The target is a PPOX class F420-dependent oxidoreductase from Nitrososphaerota.

Target sequence: MNLNLFNKILDSKTINLTTYRKSGDAVHTPVWVVTDGTLGYVSTSKSAGKVKRIKNNHNAIIAPCTNSGKITGGKIEIKAEVMELSHTDYKIIDKKFKTKYNLLYIIMKFFRQTGSYGKSEIIMLKEK

Starting minibinder: MSEFEFGEEAEREFERRLAEIAERISSSGFGGRARRVFQVIKKLAYLFPLELRFYMVRFFERVL

A model of the two together, with the target as the first chain:
Amino acid sequence: MNLNLFNKILDSKTINLTTYRKSGDAVHTPVWVVTDGTLGYVSTSKSAGKVKRIKNNHNAIIAPCTNSGKITGGKIEIKAEVMELSHTDYKIIDKKFKTKYNLLYIIMKFFRQTGSYGKSEIIMLKEK
Amino acid sequence: MSEFEFGEEAEREFERRLAEIAERISSSGFGGRARRVFQVIKKLAYLFPLELRFYMVRFFERVL
Repeated sequence: MNLNLFNKILDSKTINLTTYRKSGDAVHTPVWVVTDGTLGYVSTSKSAGKVKRIKNNHNAIIAPCTNSGKITGGKIEIKAEVMELSHTDYKIIDKKFKTKYNLLYIIMKFFRQTGSYGKSEIIMLKEK
Repeated sequence: MSEFEFGEEAEREFERRLAEIAERISSSGFGGRARRVFQVIKKLAYLFPLELRFYMVRFFERVL
């Protein structure tokens, strides 16, 4: 069974999420991602610049990348949305991150919670 | 095609802030345990995407 490029990229350990300023300038951010088989989900800080950019412009690009953001495979244009989540949806997505990243996710949550503004957002990634 | 420079500046900034934290730990009254814990966390940071590494940096900058 062949997976399309979208699903293949979402299986990557790290992806480069490209979002756009109002000026049109691209901003490239290496992020972690999980999938339910249909959509991708990125967890980020509510105050992150990518959240503001996505609210203004839903067009985005994803590609597999290194932890430093260097692209390692083919890109695809996608739509990104800041997600309004129920408590139950949040728990399901959180569990997916824990399953994919294990101990590293627990470590990241500790530092995010103590070193950020305290709130998280989920960005949903959709095939165009 | 040449290497895209995005991320290299962010990596240099990460390294600079990390070095500043190391200096603050060295100049404090904290023992070798604090220095050792920091060295372990420094090595672990490279397992994370660059943006997430900055949460670790901010944590140490805040508590020191």

All structures and binding effects here were computed, not measured.

Phe6Leu/Phe48Met/Arg53Asp meant a predicted loss for complex formation relative to the parent sequence, the best design up to that point. Binder Phe6 had rested on target His28, and loop residue Phe48 on the target's hydrophobic Trp32, Leu104, Ile107 and Met108, while binder Arg53 only grazed the surface. The mutant could not be placed reliably, leaving the cause open.

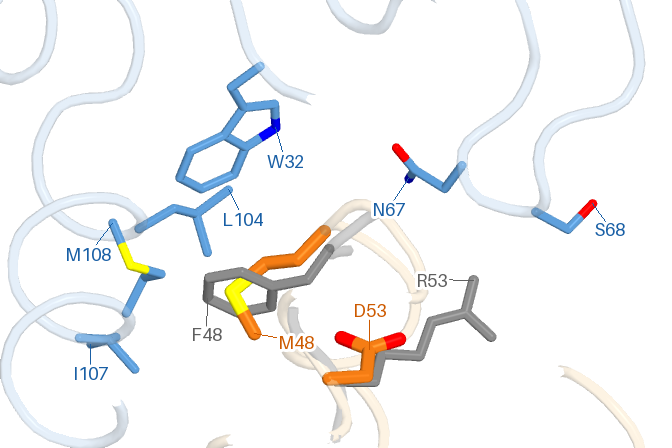
Phe48Met/Arg53Asp with target Trp32, Asn67 and Met108; old side chains are gray, new ones orange and target residues blue. These views use one predicted model apiece and draw its polar contacts as dashes; the discussion ignores those that don't recur across predictions.

According to the model, Leu47Asp/Tyr55Trp/Arg62Tyr likely diminished binding. Binder Leu47 had touched target Leu104, binder Tyr55 had lain against target Phe111 and Arg112, and binder Arg62 had hydrogen-bonded to the target's Thr114 backbone. No dependable arrangement emerged, but a carboxylate beside a leucine was plausibly unfavorable.

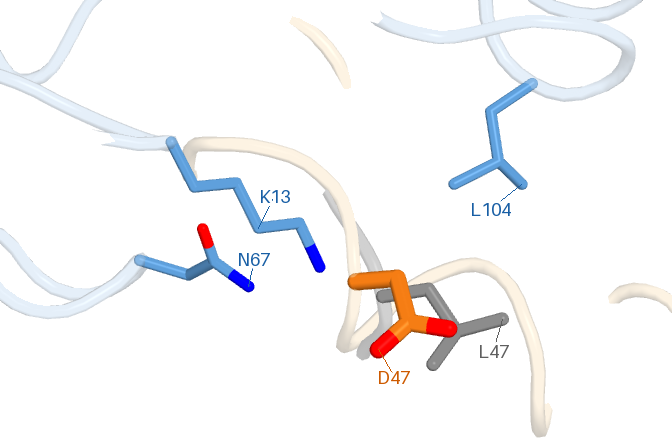
Leu47Asp with target Lys13, Asn67 and Leu104.

Predicted affinity after Leu50Val/Tyr55Asp turned out about the same, so the parent sequence stayed. In binder helix 3, Val50 kept the backbone-to-backbone hydrogen bond with target Asn67 and added contact with target Pro30 and Ser68. The new aspartate formed a salt bridge with target Arg112, perhaps compensating for the missing ring.

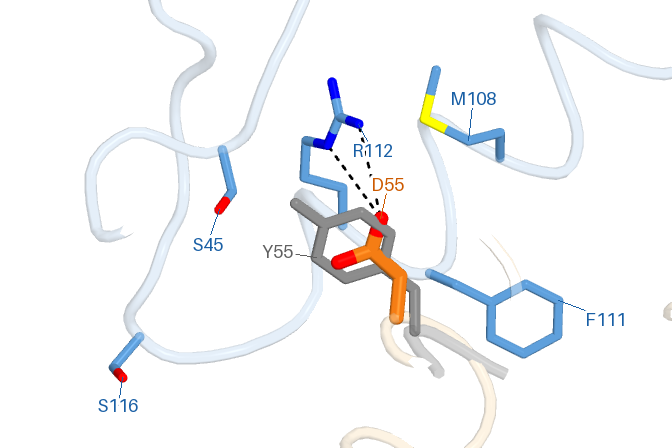
Tyr55Asp with target Phe111 and Arg112.

When Glu3Asp/Glu51Asp was modeled, the complex was essentially unaffected, and neither mutation was kept. Binder position 3 had no lasting contact either way. Binder Asp51 still reached target Thr29 and paired with target Lys50, suggesting that a shorter acid could serve there.

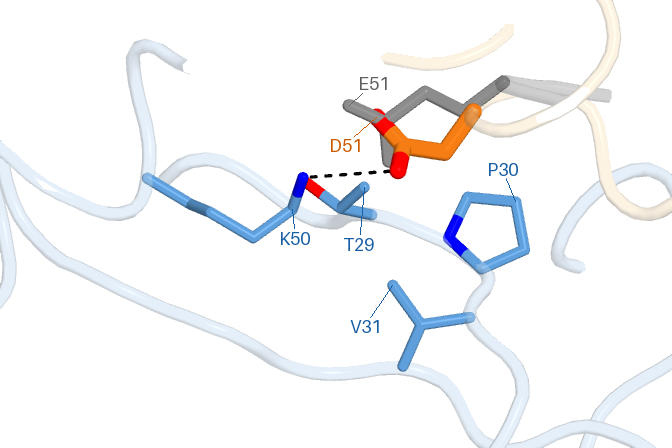
Glu51Asp with target Thr29, Val31 and Lys50.

The Pro49Tyr/Glu51Tyr/Leu52Thr mutant looked like a far worse binder than the parent sequence in the prediction. The binder's loop proline had nestled against target Thr14, Pro30 and Trp32, and its Leu52 against target Trp32 and Met108. No credible complex resulted, possibly because this close fit and the salt bridge to target Lys50 were disturbed together.

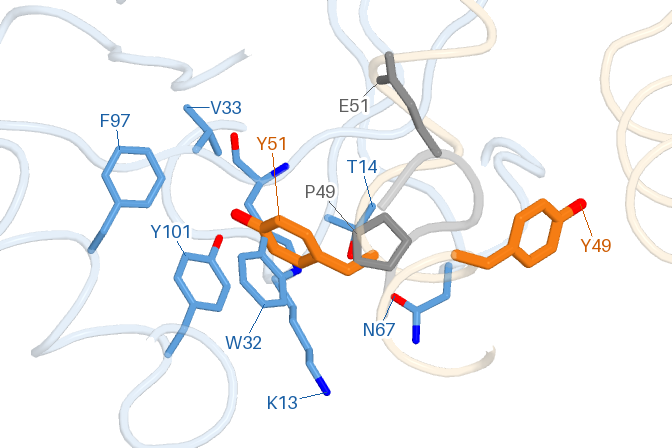
Pro49Tyr/Glu51Tyr overlaid on the parent pose, with target Thr14 and Trp32.

Phe6Ala/Glu51Ala/Tyr55Leu brought a large computed loss in complex formation, with no trustworthy placement. It removed the rings that had met target His28 and Phe111, along with the acid facing target Lys50. Their individual costs could not be separated.

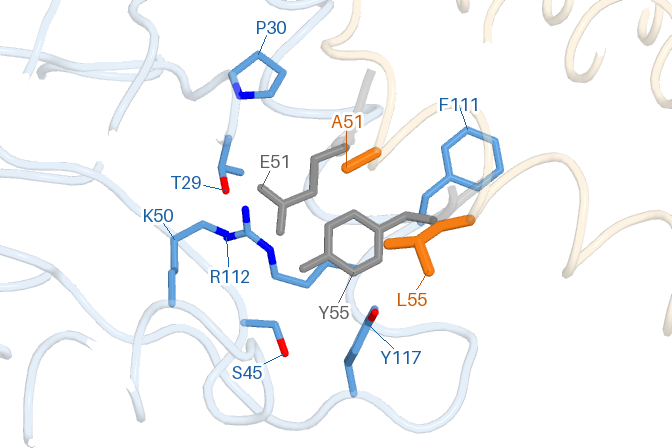
Glu51Ala/Tyr55Leu with target Lys50, Phe111 and Arg112.

The model indicated that Glu3Ala/Ile41Val/Leu50Val likely enhanced binding, and this became the parent sequence. In binder helix 1, Ala3 met target Ile71, a nonpolar partner that may suit a methyl group. Binder Val41 in helix 2 stayed on target Phe111, and binder Val50 again added target Pro30 and Ser68, although binder Leu47 lost its backbone hydrogen bond to target Asn67. No single mutation could be credited.

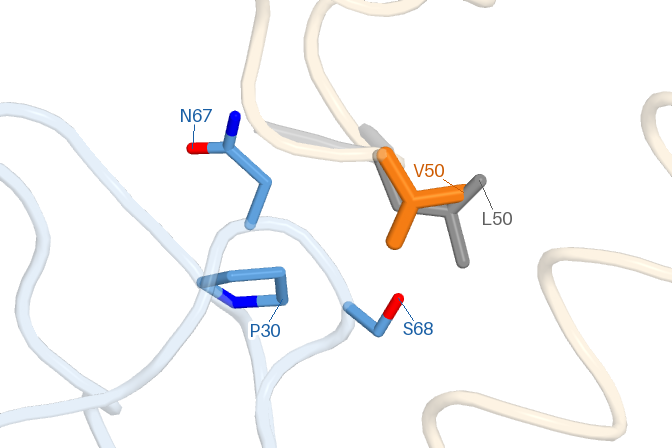
Leu50Val with target Pro30, Asn67 and Ser68.

Computed affinity following Tyr55Val/Phe59Tyr came out lower. Both helix 3 positions still touched target Phe111, but the valine no longer reached target Ser45 and the new tyrosine lost target Phe110. Thinner packing may have outweighed the return of binder Leu47's backbone bond.

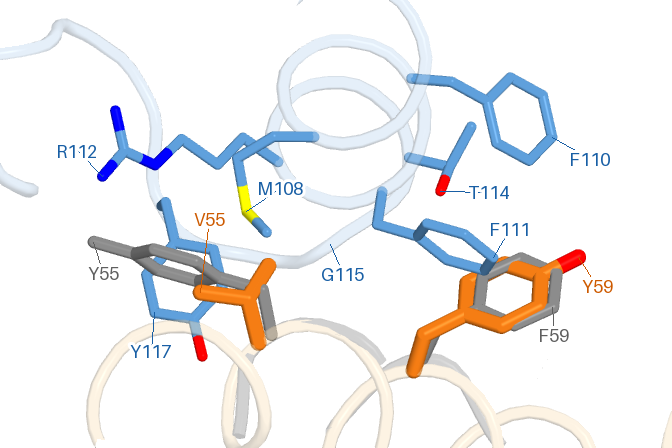
Tyr55Val/Phe59Tyr with target Phe110, Phe111 and Arg112.

When Phe48Met/Phe54Lys was modeled, the complex was greatly stabilized, and both mutations were carried forward. The flexible methionine covered the same hydrophobic patch as the ring it replaced. Binder Phe54 had lacked a stable partner, whereas the lysine lay against target Tyr117, albeit near the like charge of target Lys50. Binder helix 1 also gained contacts along target Ala26 to His28, while binder Arg62 lost its bond to target Thr114. These mixed changes did not readily explain so large a gain.

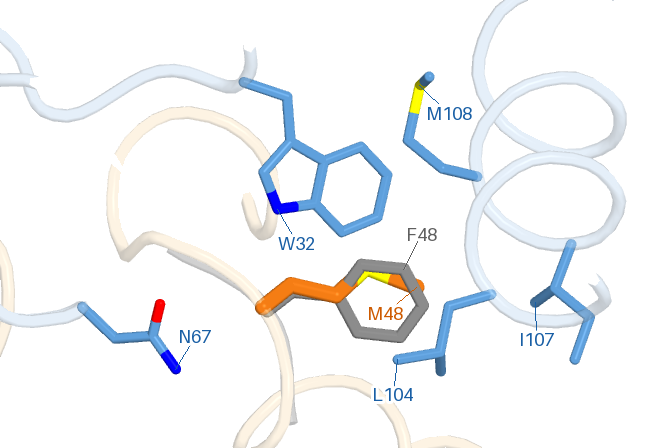
Phe48Met with target Trp32, Leu104, Ile107 and Met108.

The Phe6Gln/Leu44Ile/Arg58Gly mutant was predicted to bind better than the parent sequence and replaced it. Where binder Phe6 had only packed, glutamine hydrogen-bonded to the backbone of target Ala26 and His28, as an amide can along an exposed strand. Binder Ile44 settled against target Ile107. Binder Gly58 largely gave up target Tyr117, while binder Arg62 now bonded to both that tyrosine and target Thr114. Any of these could have contributed.

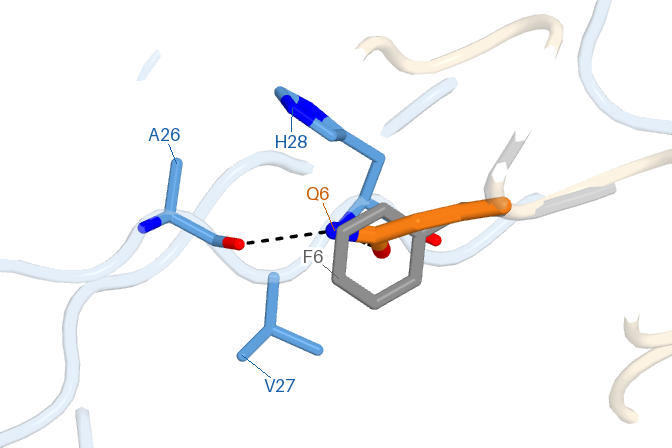
Phe6Gln with target Ala26, Val27 and His28.

For Ala3Glu/Val50Thr/Met56Ala, the predicted consequence was poorer complex formation. The glutamate gained a salt bridge to target Lys75 and the alanine still touched target Phe111, but the more polar threonine lost target Pro30. Binder Met48 also left target Leu104 and Ile107, and binder Glu11 lost its hydrogen bond to target Ser68. The new charge pair apparently could not cover those losses.

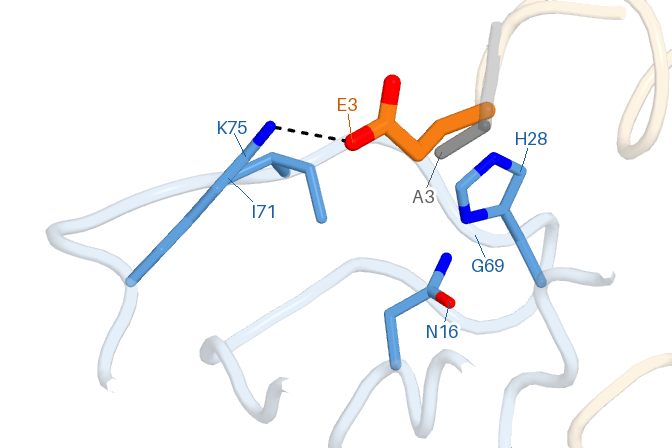
Ala3Glu with target His28, Ile71 and Lys75.

By the model's account, Arg53Lys/Phe59His likely weakened binding severely. The lysine lost the arginine's faint touch on target Asn67. The histidine stayed on target Phe111 and hydrogen-bonded to target Thr114, but binder Arg62 lost bonds to target Thr114 and Tyr117, and binder Met48 left target Ile107. The damage may thus have been partly indirect.

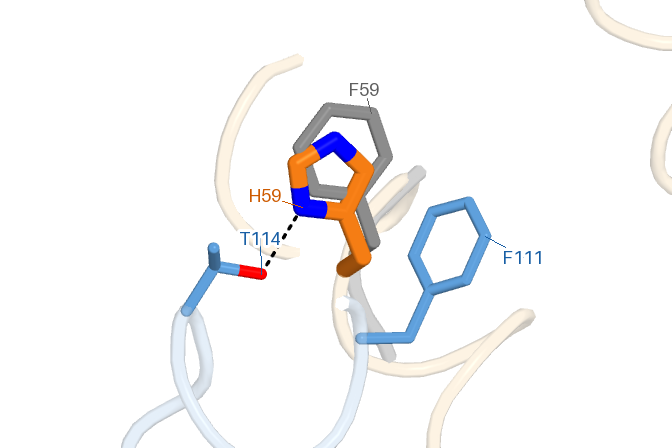
Phe59His with target Phe111 and Thr114.

Expected affinity after Leu52Asp/Tyr55Phe/Arg62His was far lower. Binder Asp52 traded packing against target Trp32 and Met108 for a salt bridge with target Arg112, probably a poor exchange at a hydrophobic site. The phenylalanine lost target Met108 and Tyr117, and the shorter histidine made none of the arginine's hydrogen bonds.

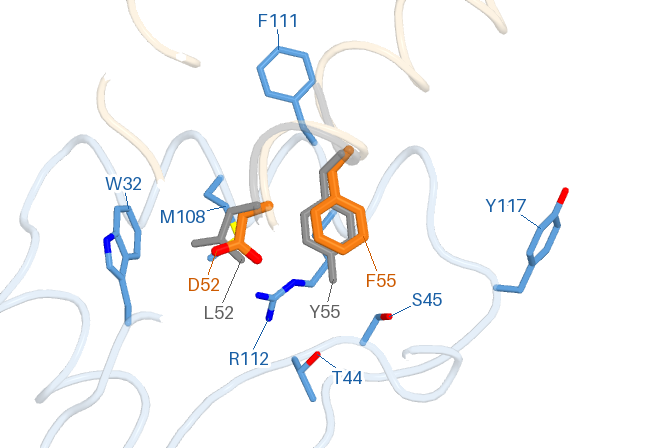
Leu52Asp/Tyr55Phe with target Trp32, Met108 and Arg112.

With Glu11Leu/Pro49Ile/Arg62Met, the modeled complex was strongly destabilized and its geometry uncertain. Besides replacing the loop proline, this mutant removed the polar groups that had bonded to target Ser68, Thr114 and Tyr117, a role nonpolar side chains were unlikely to fill.

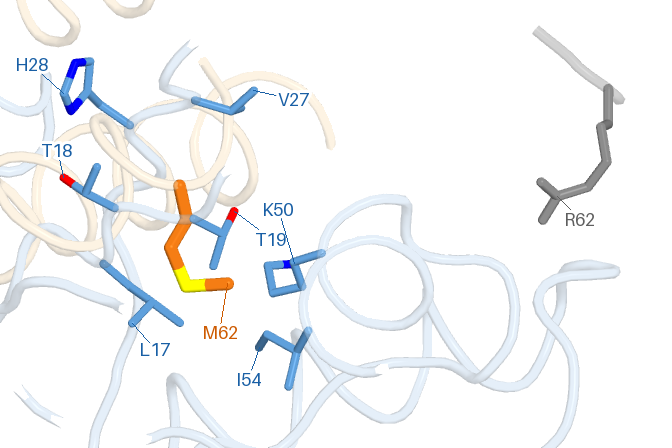
Arg62Met superimposed on the parent pose, with target Thr18, His28 and Lys50 drawn.

The Pro49Trp/Phe59Pro mutant looked far weaker than the parent sequence in the computation, with no convincing binding mode. Tryptophan may have fitted poorly into the proline's niche beside target Trp32. The new proline removed a ring from target Phe111 and could also have distorted binder helix 3.

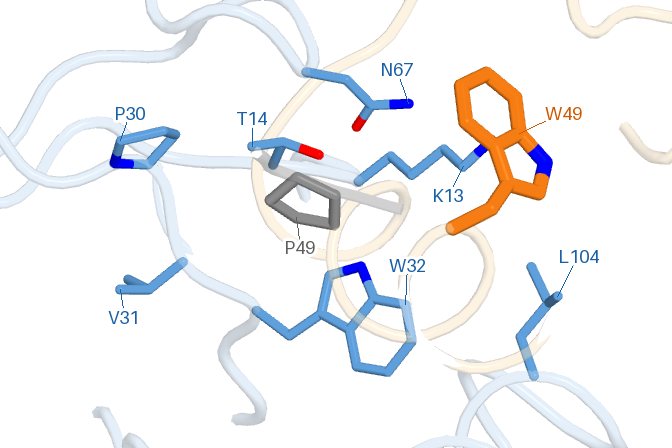
Pro49Trp overlaid on the parent pose, with target Thr14, Pro30 and Trp32.

Gln6Asn/Pro49Ala caused a large predicted loss in complex formation, again without a reliable placement. Asparagine may have been too short to reach the target's Ala26 and His28 backbone. Alanine added no bulk, hinting that proline's ring shape or rigidity mattered.

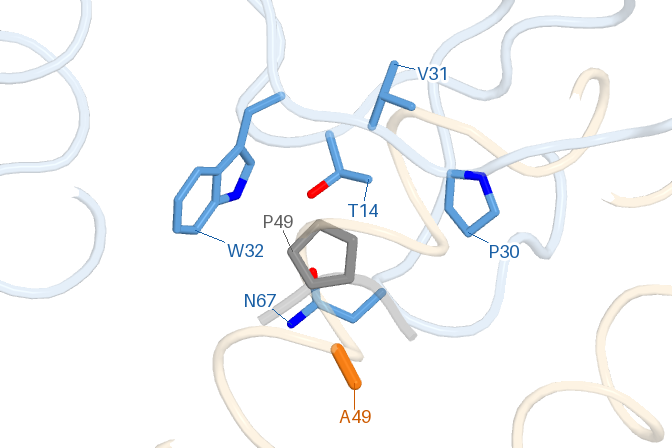
Pro49Ala set on the parent pose, with target Thr14, Pro30 and Trp32.

Going by the model, Gln6Met/Arg53Ser likely reduced binding sharply. Methionine still touched target His28 but could not reproduce the amide's hydrogen bonds, and binder Val41 slipped off target Phe111. The serine gave up only a marginal contact, though a structural role for binder Arg53 remained possible.

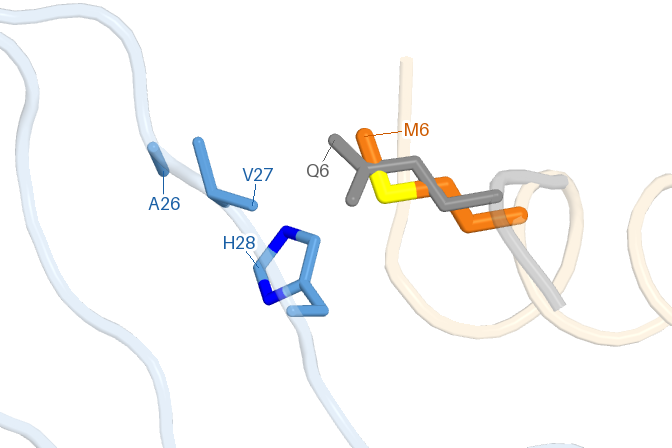
Gln6Met with target Ala26, Val27 and His28.

Predicted affinity following Ala3Ser/Phe59Val turned out lower. The polar serine kept target His28 but lost target Ile71, while the valine still reached target Phe111. Binder Met48 and Leu52 lost target Ile107 and Met108, respectively, suggesting looser hydrophobic packing.

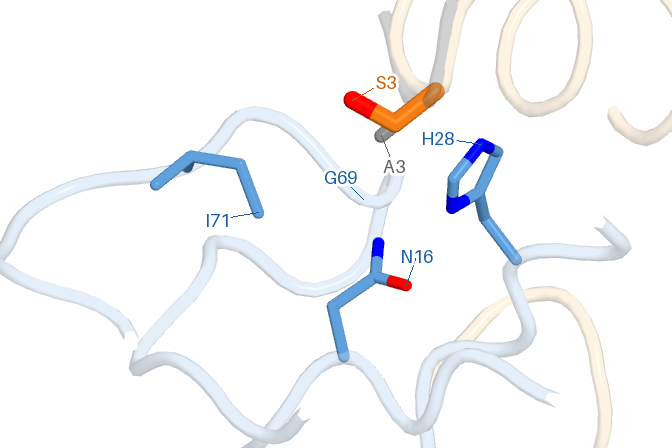
Ala3Ser with target His28 and Ile71.

When Val41Ala/Pro49Ala was modeled, the complex was heavily destabilized and no clear orientation emerged. Trimming the valine may have cost contact with target Phe111, but the result also matched every other mutant lacking binder Pro49.

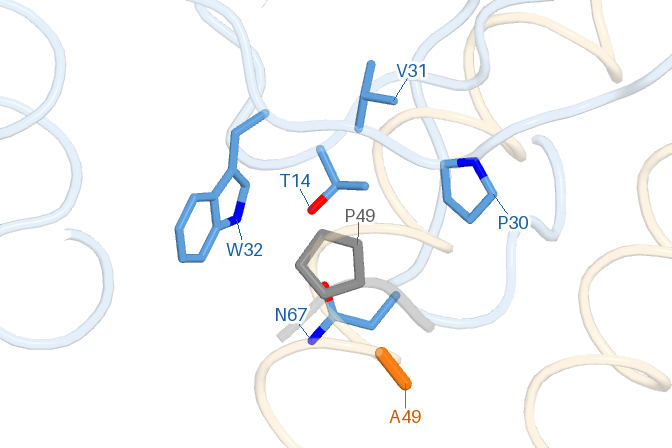
Pro49Ala superimposed on the parent pose, with target Pro30, Trp32 and Asn67.

The best design overall carried Glu3Ala/Phe6Gln/Ile41Val/Leu44Ile/Phe48Met/Leu50Val/Phe54Lys/Arg58Gly. It was predicted to bind far better than the start, with a confidently modeled interface.

Final sequence: MSAFEQGEEAEREFERRLAEIAERISSSGFGGRARRVFQVVKKIAYLMPVELRKYMVGFFERVL

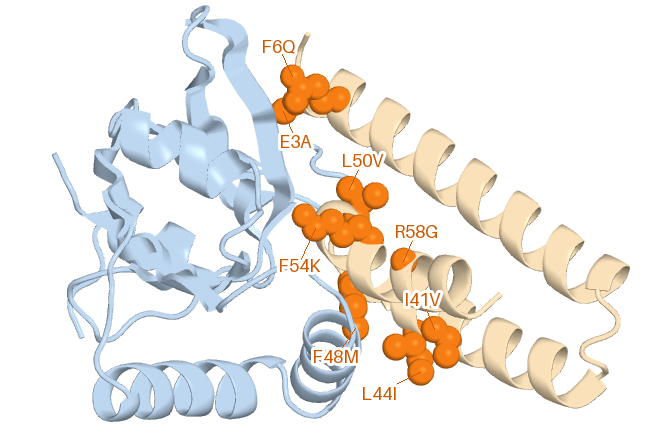
The final complex, with the target pale blue, the binder pale orange and side chains that differ from the start as orange spheres.

For this target, the predictions favored a nonpolar binder segment of Met48, Pro49, Val50 and Leu52 over target Pro30, Trp32 and the Leu104 to Met108 helix face, with a backbone bond to target Asn67. Binder Val41, Tyr55, Met56 and Phe59 extended that packing around target Phe111, and a small Ala3 suited target Ile71. The favored polar groups had specific partners: binder Gln6 with the target's Ala26 and His28 backbone, Glu11 with target Ser68, an acid at 51 with target Lys50, and Arg62 with target Thr114 and Tyr117.

Since mutations always came in groups, single-position lessons remained inferences. The predictions argued most consistently against replacing binder Pro49, and every mutant altering binder Arg53, Phe59 or Arg62 also fared worse. They likewise disfavored acids at binder positions 47 and 52, and new salt bridges gained at the expense of hydrophobic packing.